Interviewer: The target is a MaoC family dehydratase N-terminal domain-containing protein from Calidifontibacillus erzurumensis: MHYSSFIGKKTETVSIIIPRNIVREYAETVGLSLDIYTDVEKAREAGYPDLVLPATYPVLFWRYVKIPWLDLNLPLIHGKQSFSYNEPLVANQTYDCFIQLTDVSEKEKGNFLLQFLTHRLVITKNGDEAATATSVLILKNEKK

The starting binder is a nanobody, numbered sequentially along its chain: EVQLVESGGGLVQAGGSLRLSCVASGITIGFDLLAWYRQPPGNERDWVATIFFVIPSYADSVKGRFTVSRDNAKNTLYLQMNSLEPEDTATYYCWDFFRNIWGQGTLVTVSS

Computed backbone of the complex, before any changes:
């Protein structure tokens, strides 16, 4: 509705640890077969301290974060999705995560107003940015 | 109480199409990771397709023939199955990753 007043707003930061079994299960359910997702010894031979989280995993961090300005029961349309990495994410490591609303734009299309809400999910380790996931969510409302 | 209920299965000839539905109750499926699995007769359950937001993933055996989608307004997950083959015969289940909840399944039989 008036989401533009929340541009720049950040959620509270949460600490997240992803267990090995969750990483293995996610890899299976998205059809990934590389051993660094499932075999700890192979991950360690490749230079990681534990299983590597698959590259698309960061969007699942949305589940751990409460977003005060966004009602997830709304009929949200997921638009553009992108990821940025400074380092791979690893199982059984502690990460901090928050979500920030970074942009709001609007477009009229016929009898509808479309609101484009750009959220940036930020994952940090020891204060340093490890990865981000940027999601554009779309709300479609009839004009009155 | 959280439930997932599949429907839309049936008997279809090879080359045909079916659309499966999975309706969720007791939850909103907004940012859930949802998947389709199938269990062929006498075999283990196999992964078919997964969707999180609009990001789908597919097993190699179904790529280009099956499409997973969701309608959050109807709290429903879909599997559009085209160019069906007898090897697609199975009971199809939907699954919620975070809650580890399965539906009861819907049977798809593809005849040659």
């Amino acid at each position: 509705m008036h989401y533009s007043s929340f541009i720049g707003k950040k959620t509270e930061t949460v600490s997240i640890i992803i267990p090995r079994n969750i990483v293995r299960e996610y890899a299976e359910t998205v059809g990934l077969s590389l051993d660094i997702y499932t075999d700890v010894e192979k991950a360690r031979e490749a230079g990681y301290p534990d299983l590597v989280l698959p590259a698309t995993y960061p969007v699942l961090f949305w589940r751990y974060v409460k977003i005060p300005w966004l009602d997830l029961n709304l009929p949200l349309i997921h638009g553009k999705q992108s990821f940025s990495y400074n380092e791979p994410l690893v199982a059984n490591q502690t990460y901090d995560c928050f979500i920030q609303l970074t942009d709001v734009s609007e477009k009229e299309k016929g009898n509808f107003l479309l609101q484009f809400l750009t959220h940036r999910l930020v994952i940090t380790k020891n204060g340093d940015e490890a990865a981000t996931a940027t999601s554009v969510l779309i709300l479609k409302n009839e004009k009155k | 109480e959280v439930q997932l209920v599949e429907s839309g299965g049936g008997l279809v000839q090879a080359g045909g199409s079916l659309r499966l539905s999975c309706v969720a109750s007791g939850i909103t499926i907004g940012f859930d990771l949802l998947a389709w699995y199938r269990q062929p007769p006498g075999n283990e359950r196999d992964w078919v397709a997964t969707i999180f937001f609009v990001i789908p993933s597919y097993a190699d055996s179904v790529k280009g023939r099956f499409t997973v989608s969701r309608d959050n307004a109807k709290n429903t997950l879909y599997l559009q199955m085209n160019s069906l083959e007898p090897e697609d015969t199975a009971t199809y289940y939907c699954w919620d990753f975070f809650r580890n909840i399965w539906g009861q399944g819907t049977l798809v039989t593809v005849s040659s």

How does it sit?

Designer: Its CDR1 puts F31 against target W62, L72, L76 and L137. CDR2 reaches target V59, L60 and H78, while CDR3 lays F97 and F98 on helical residues including target Y26 and L60. Framework W47 hydrogen-bonds to the backbone of target T29. All structures and outcomes here come from computation, not measurement.

Interviewer: In CDR3, R99 sits near the like-charged target R63. What does R99E do?

Designer: Predicted affinity is essentially unchanged, so R99 stays. The glutamate forms a salt bridge with target R63, but solvent may weaken that attraction.

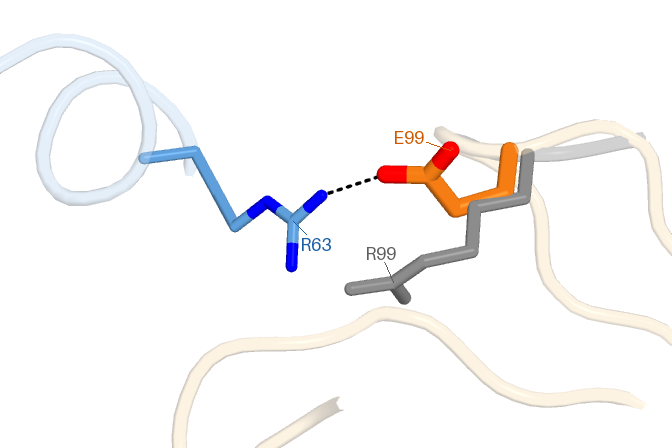
R99E beside target R63, with the old side chain gray, the new one orange and target residues blue. Throughout, dashed lines are the polar contacts of just the one model drawn; the discussion ignores those that don't recur across predictions.

Interviewer: Binder D32 forms a salt bridge with target R63, and F53 touches target H78. What about D32H with F53T?

Designer: That design is predicted to bind worse and is dropped. It has no reliable placement on the target. Losing either the charge or the aromatic ring could be responsible.

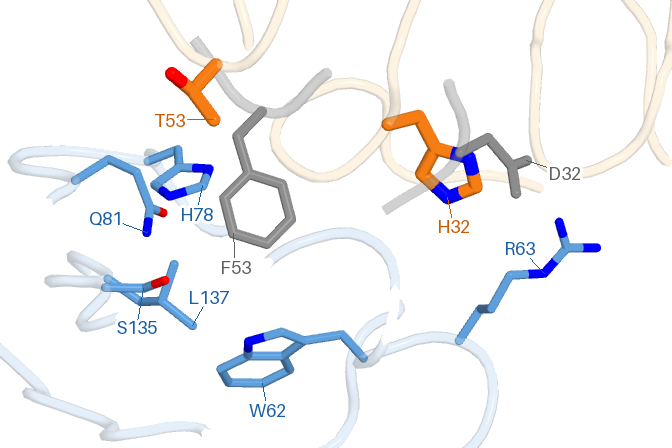
D32H and F53T, with target W62, R63 and H78.

Interviewer: In CDR2, T50 hydrogen-bonds to target T29, including its backbone. How does T50L fare?

Designer: Predicted affinity is much higher, making this the best design so far. Leucine only grazes target T29 and V30, but the binder shifts: F52 gains target W62 and R63, while F31 gains R63 and leaves L76 and L137. The benefit probably comes from that repositioning.

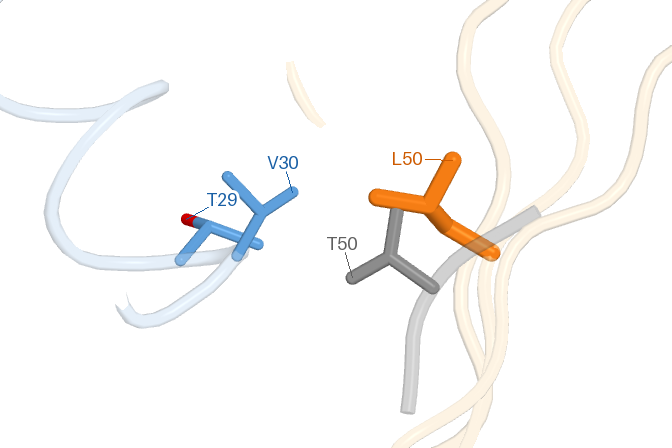
T50L beside target T29 and V30.

Interviewer: Binder F31 now touches target W62, R63, I67 and L72, and F98 touches target L60 and R63. What of F31N with F98I?

Designer: The pair is predicted to be very damaging, and no dependable binding position emerges. Removing both rings probably sacrifices hydrophobic packing, though I can't separate their effects.

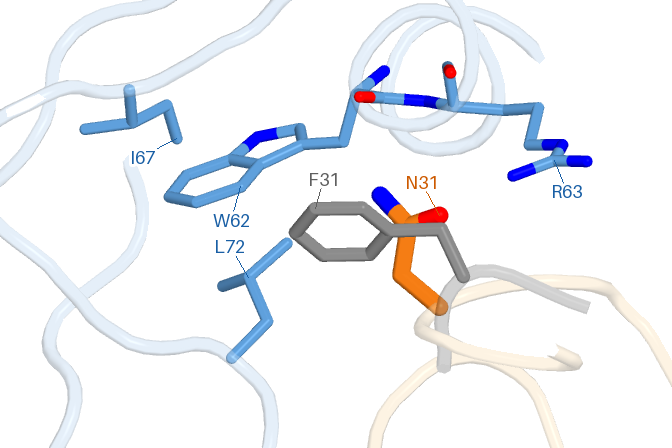
F31N among target W62, R63, I67 and L72.

Interviewer: G30 in CDR1 has no consistent contact. What happens with G30S?

Designer: The modelled interaction gets weaker, so the swap is set aside. Serine brushes target L72 and N73, and binder F53 gains target W62. Those contacts don't explain the decline.

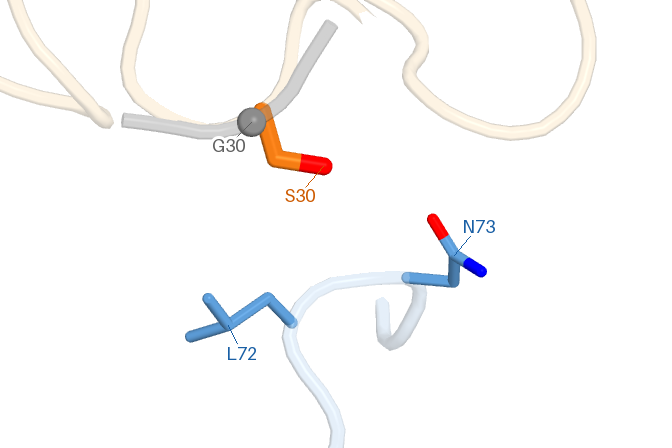
G30S near target L72 and N73.

Interviewer: And G30S together with F52V, where F52 lies against target V59, L60, W62 and R63?

Designer: This is predicted to bind far more tightly and becomes the best design so far. Valine keeps only target L60, and serine skims target L72. Elsewhere, binder F31 regains target L76, L33 meets target L60, and L50 settles on target T29. Since G30S alone is unfavorable, the gain seems to need F52V, whose smaller side chain may let its neighbors seat better.

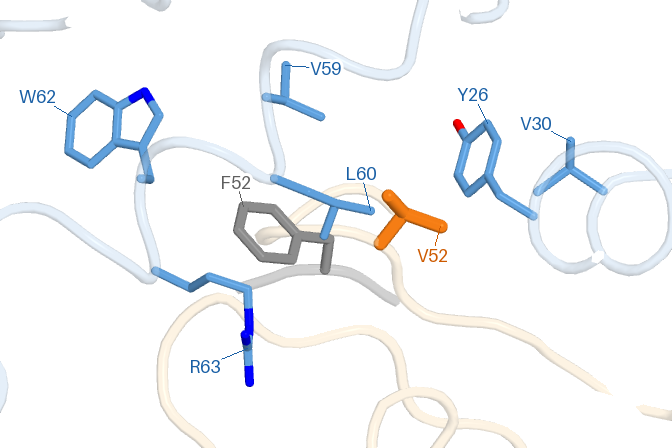
F52V with target V59, L60, W62 and R63.

Interviewer: Binder F53 now rests on target V59, W62, S135 and L137. What does F53M give?

Designer: Much lower predicted affinity. Methionine retains only target V59, and binder F31, L33 and I55 lose contacts too. A flat, rigid ring probably covers this surface between helix and strand better than a flexible chain does.

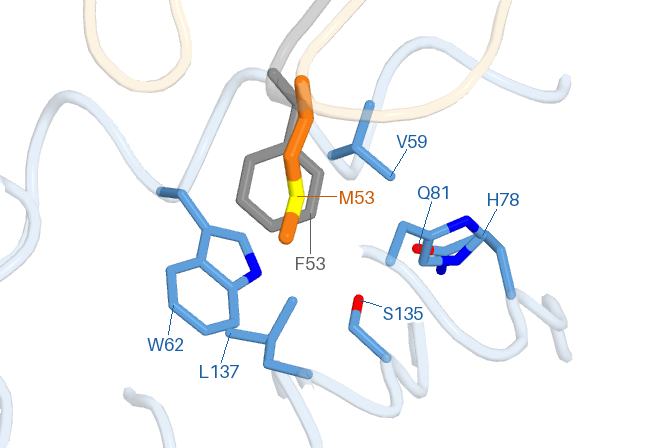
F53M with target V59, W62, S135 and L137.

Interviewer: S57 in CDR2 has no steady partner in the best design so far. What about S57F?

Designer: It is predicted to bind far more weakly and isn't kept. The ring hardly reaches target T56, while binder F31 loses target L76 and F53 loses target S135. The added bulk may disturb the fit without finding a seat itself.

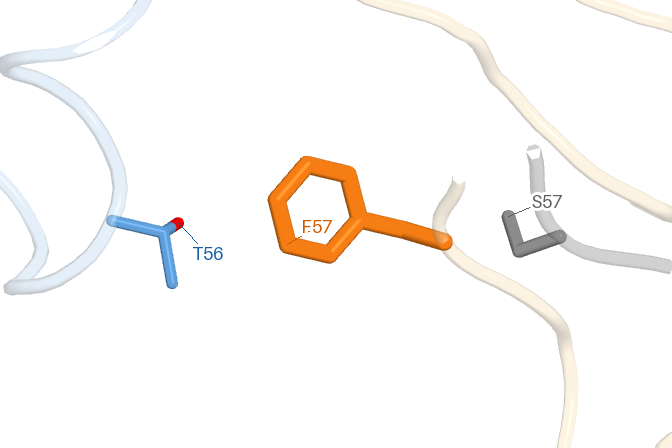
S57F near target T56.

Interviewer: Suppose S57F comes with L50T, replacing the leucine that leans on target T29?

Designer: Predicted affinity is higher, and this is now the best design so far. T50 hydrogen-bonds to the backbone of target T29, and F57 nestles against target V30 and T56. Binder T28 and S30 gain hydrogen bonds to target N73 and H78, respectively, although D32 loses its salt bridge. The smaller threonine may let the ring settle, so what suits position 50 appears to depend on its neighbors.

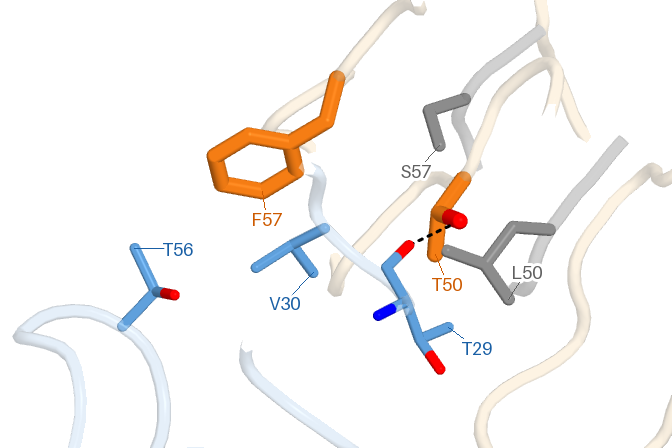
L50T and S57F with target T29, V30 and T56.

Interviewer: Binder F57 covers target V30 and T56, and F97 covers target I22, E25 and Y26. How do F57L and F97R fare together?

Designer: The modelled interaction gets much weaker, with no trustworthy arrangement of the complex. Arginine may suit that largely hydrophobic helix face poorly despite target E25, but losing the ring at 57 could also matter.

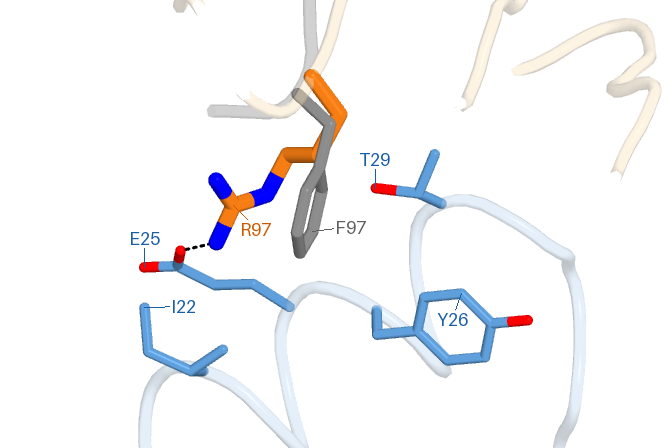
F97R with target I22, E25, Y26 and T29.

Interviewer: The backbone of binder S30 hydrogen-bonds to target H78. What about S30N, plus F57I at the contact with target V30 and T56?

Designer: Binding is predicted to be worse. Asparagine keeps that bond and adds others to the backbone of target L72 and L74. However, binder F31 loses target L72 and L76, and isoleucine reaches only target V30. The new hydrogen bonds may not repay the lost packing.

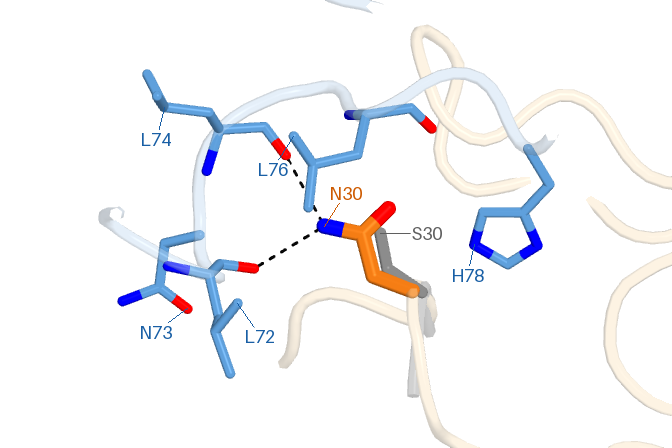
S30N with target L72, L74, L76 and H78.

Interviewer: Binder F97 sits on target I22, E25 and Y26, and F98 on target L60 and R63. What do F97Y and F98L do?

Designer: Together they lower predicted affinity sharply. Tyrosine hydrogen-bonds to the backbone of target I22 and touches E25, Y26 and L60, while leucine keeps only target R63. Burying a hydroxyl or shrinking the side chain at 98 could each carry a cost.

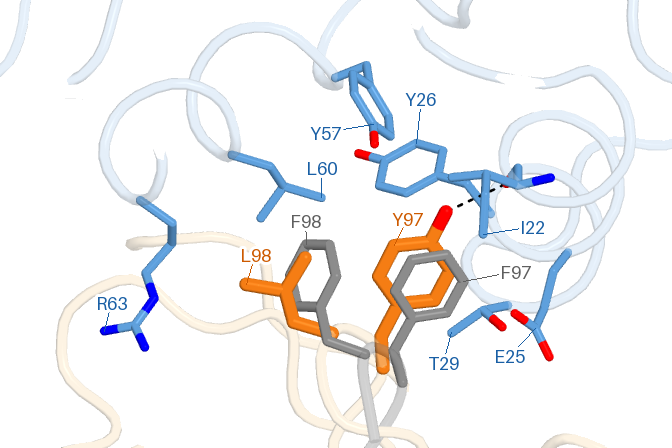
F97Y and F98L with target I22, E25, Y26, L60 and R63.

Interviewer: Binder S30 and V54 both contact target H78, S30 through its backbone. What happens with S30G and V54F?

Designer: They are predicted to be tolerated, with no real change, so the best design so far stands. Phenylalanine still touches target H78, and glycine has no lasting contact. Binder T28, R70 and N72 lose hydrogen bonds, perhaps offset by extra packing and the return of D32's salt bridge.

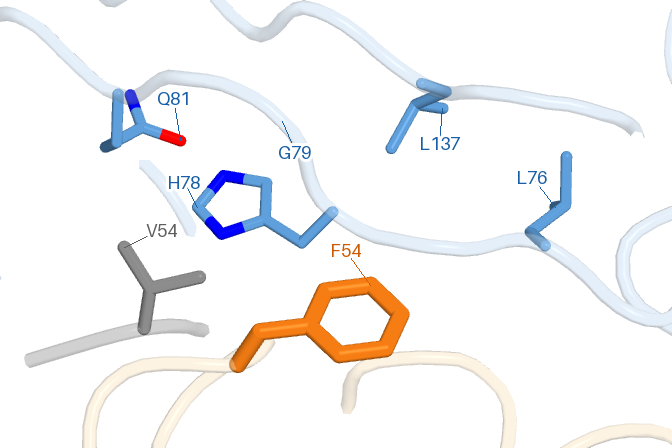
V54F with target L76, H78 and Q81.

Interviewer: Binder I55 contacts target T56 and F83, and F98 contacts target L60 and R63. And I55R with F98I?

Designer: That design is predicted to bind much worse. Arginine scarcely meets target T56, isoleucine keeps only target R63, and binder F53 loses target W62. Both swaps give up hydrophobic contacts, so either could explain it.

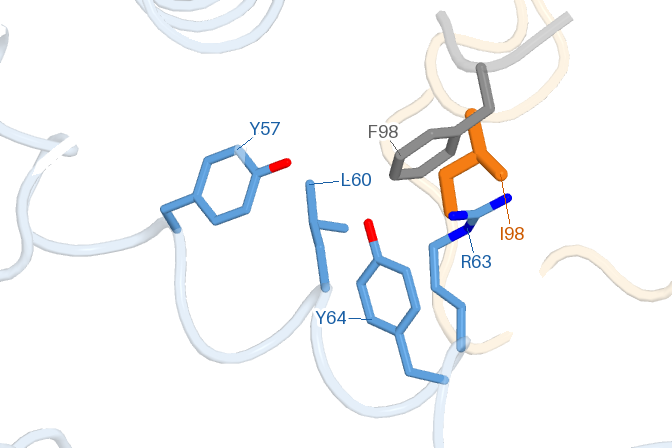
F98I with target L60, R63 and Y64.

Interviewer: Binder F31 sits among target W62, L72, L76 and L137, while T50 bonds to the backbone of target T29. What of F31W with T50H?

Designer: Predicted affinity falls steeply. The binder shifts, with tryptophan trading target L76 and L137 for R63 and I67, and histidine touching target V30. Binder T28, S30, W47 and T50 all lose their hydrogen bonds. One or both larger side chains may be too bulky for the earlier fit.

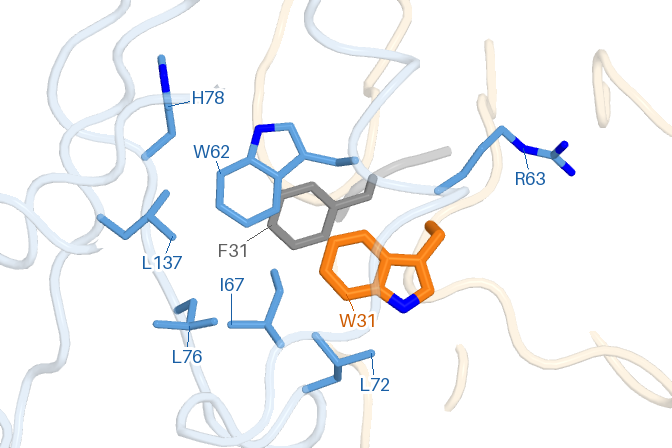
F31W with target W62, R63, I67, L72, L76 and L137.

Interviewer: What if F31L goes into that hydrophobic patch, with F97W replacing the ring on target I22, E25 and Y26?

Designer: The design is predicted to bind more weakly. Leucine keeps the patch and adds target H78, including a hydrogen bond from its backbone. Tryptophan touches target I22, Y26, T29 and L60. Binder T28, S30 and V54 lose contacts, but others form, so the cause is unclear.

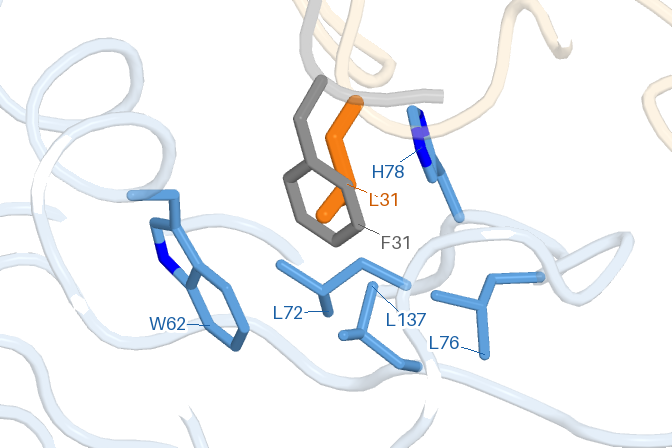
F31L with target W62, L72, L76, H78 and L137.

Interviewer: Binder T50 bonds to target T29, and F57 lies on target V30 and T56. What about T50R with F57P?

Designer: The combination is predicted to be severely damaging, and the binder's placement is uncertain. Arginine may crowd the site, while proline removes the aromatic ring and restricts the backbone.

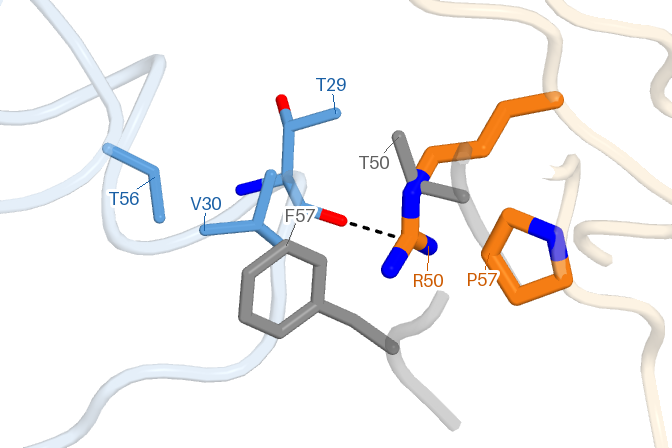
T50R and F57P with target T29, V30 and T56.

Interviewer: Which design is best overall?

Designer: The one carrying G30S, F52V and S57F, with threonine restored at 50. It is predicted to bind far better than the start, with a confidently modelled interface: EVQLVESGGGLVQAGGSLRLSCVASGITISFDLLAWYRQPPGNERDWVATIVFVIPFYADSVKGRFTVSRDNAKNTLYLQMNSLEPEDTATYYCWDFFRNIWGQGTLVTVSS

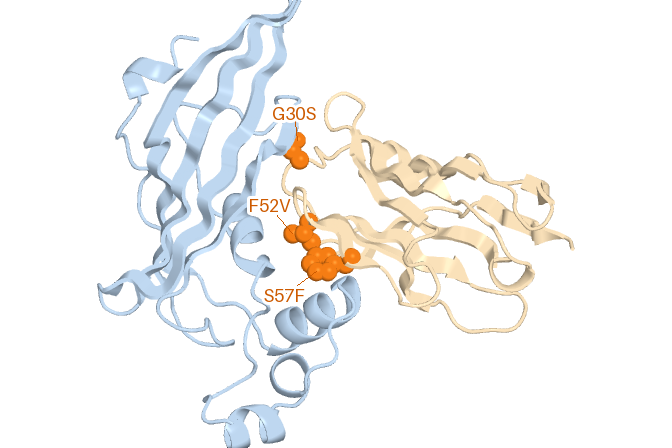
The final complex, with the target pale blue, the binder pale orange and side chains that differ from the start as orange spheres.

Interviewer: What does this target want from a binder?

Designer: The predictions favor hydrophobic packing with well-matched side chains. Binder F31 covers target W62, L72, L76 and L137, F53 spans target V59, W62 and H78, and F97 and F98 lie on the helices bearing target Y26 and L60. Phenylalanine is favored at each, though only 53 is tested by a lone swap. Binder I55 adds nonpolar contact with target F83.

Position 52 favors the smaller valine, at least alongside S30, and phenylalanine at 57 helps when paired with threonine at 50. Binder W47 and T50 hydrogen-bond to the backbone of target T29, while T28, S30 and framework R70 and N72 bond to the target stretch from N73 to H78.

The predictions argue against placing charged or polar side chains on the hydrophobic patches, or bulky ones at 50, although that evidence comes from paired swaps. They also give little reason to chase a salt bridge with target R63, or to trade packing for extra hydrogen bonds.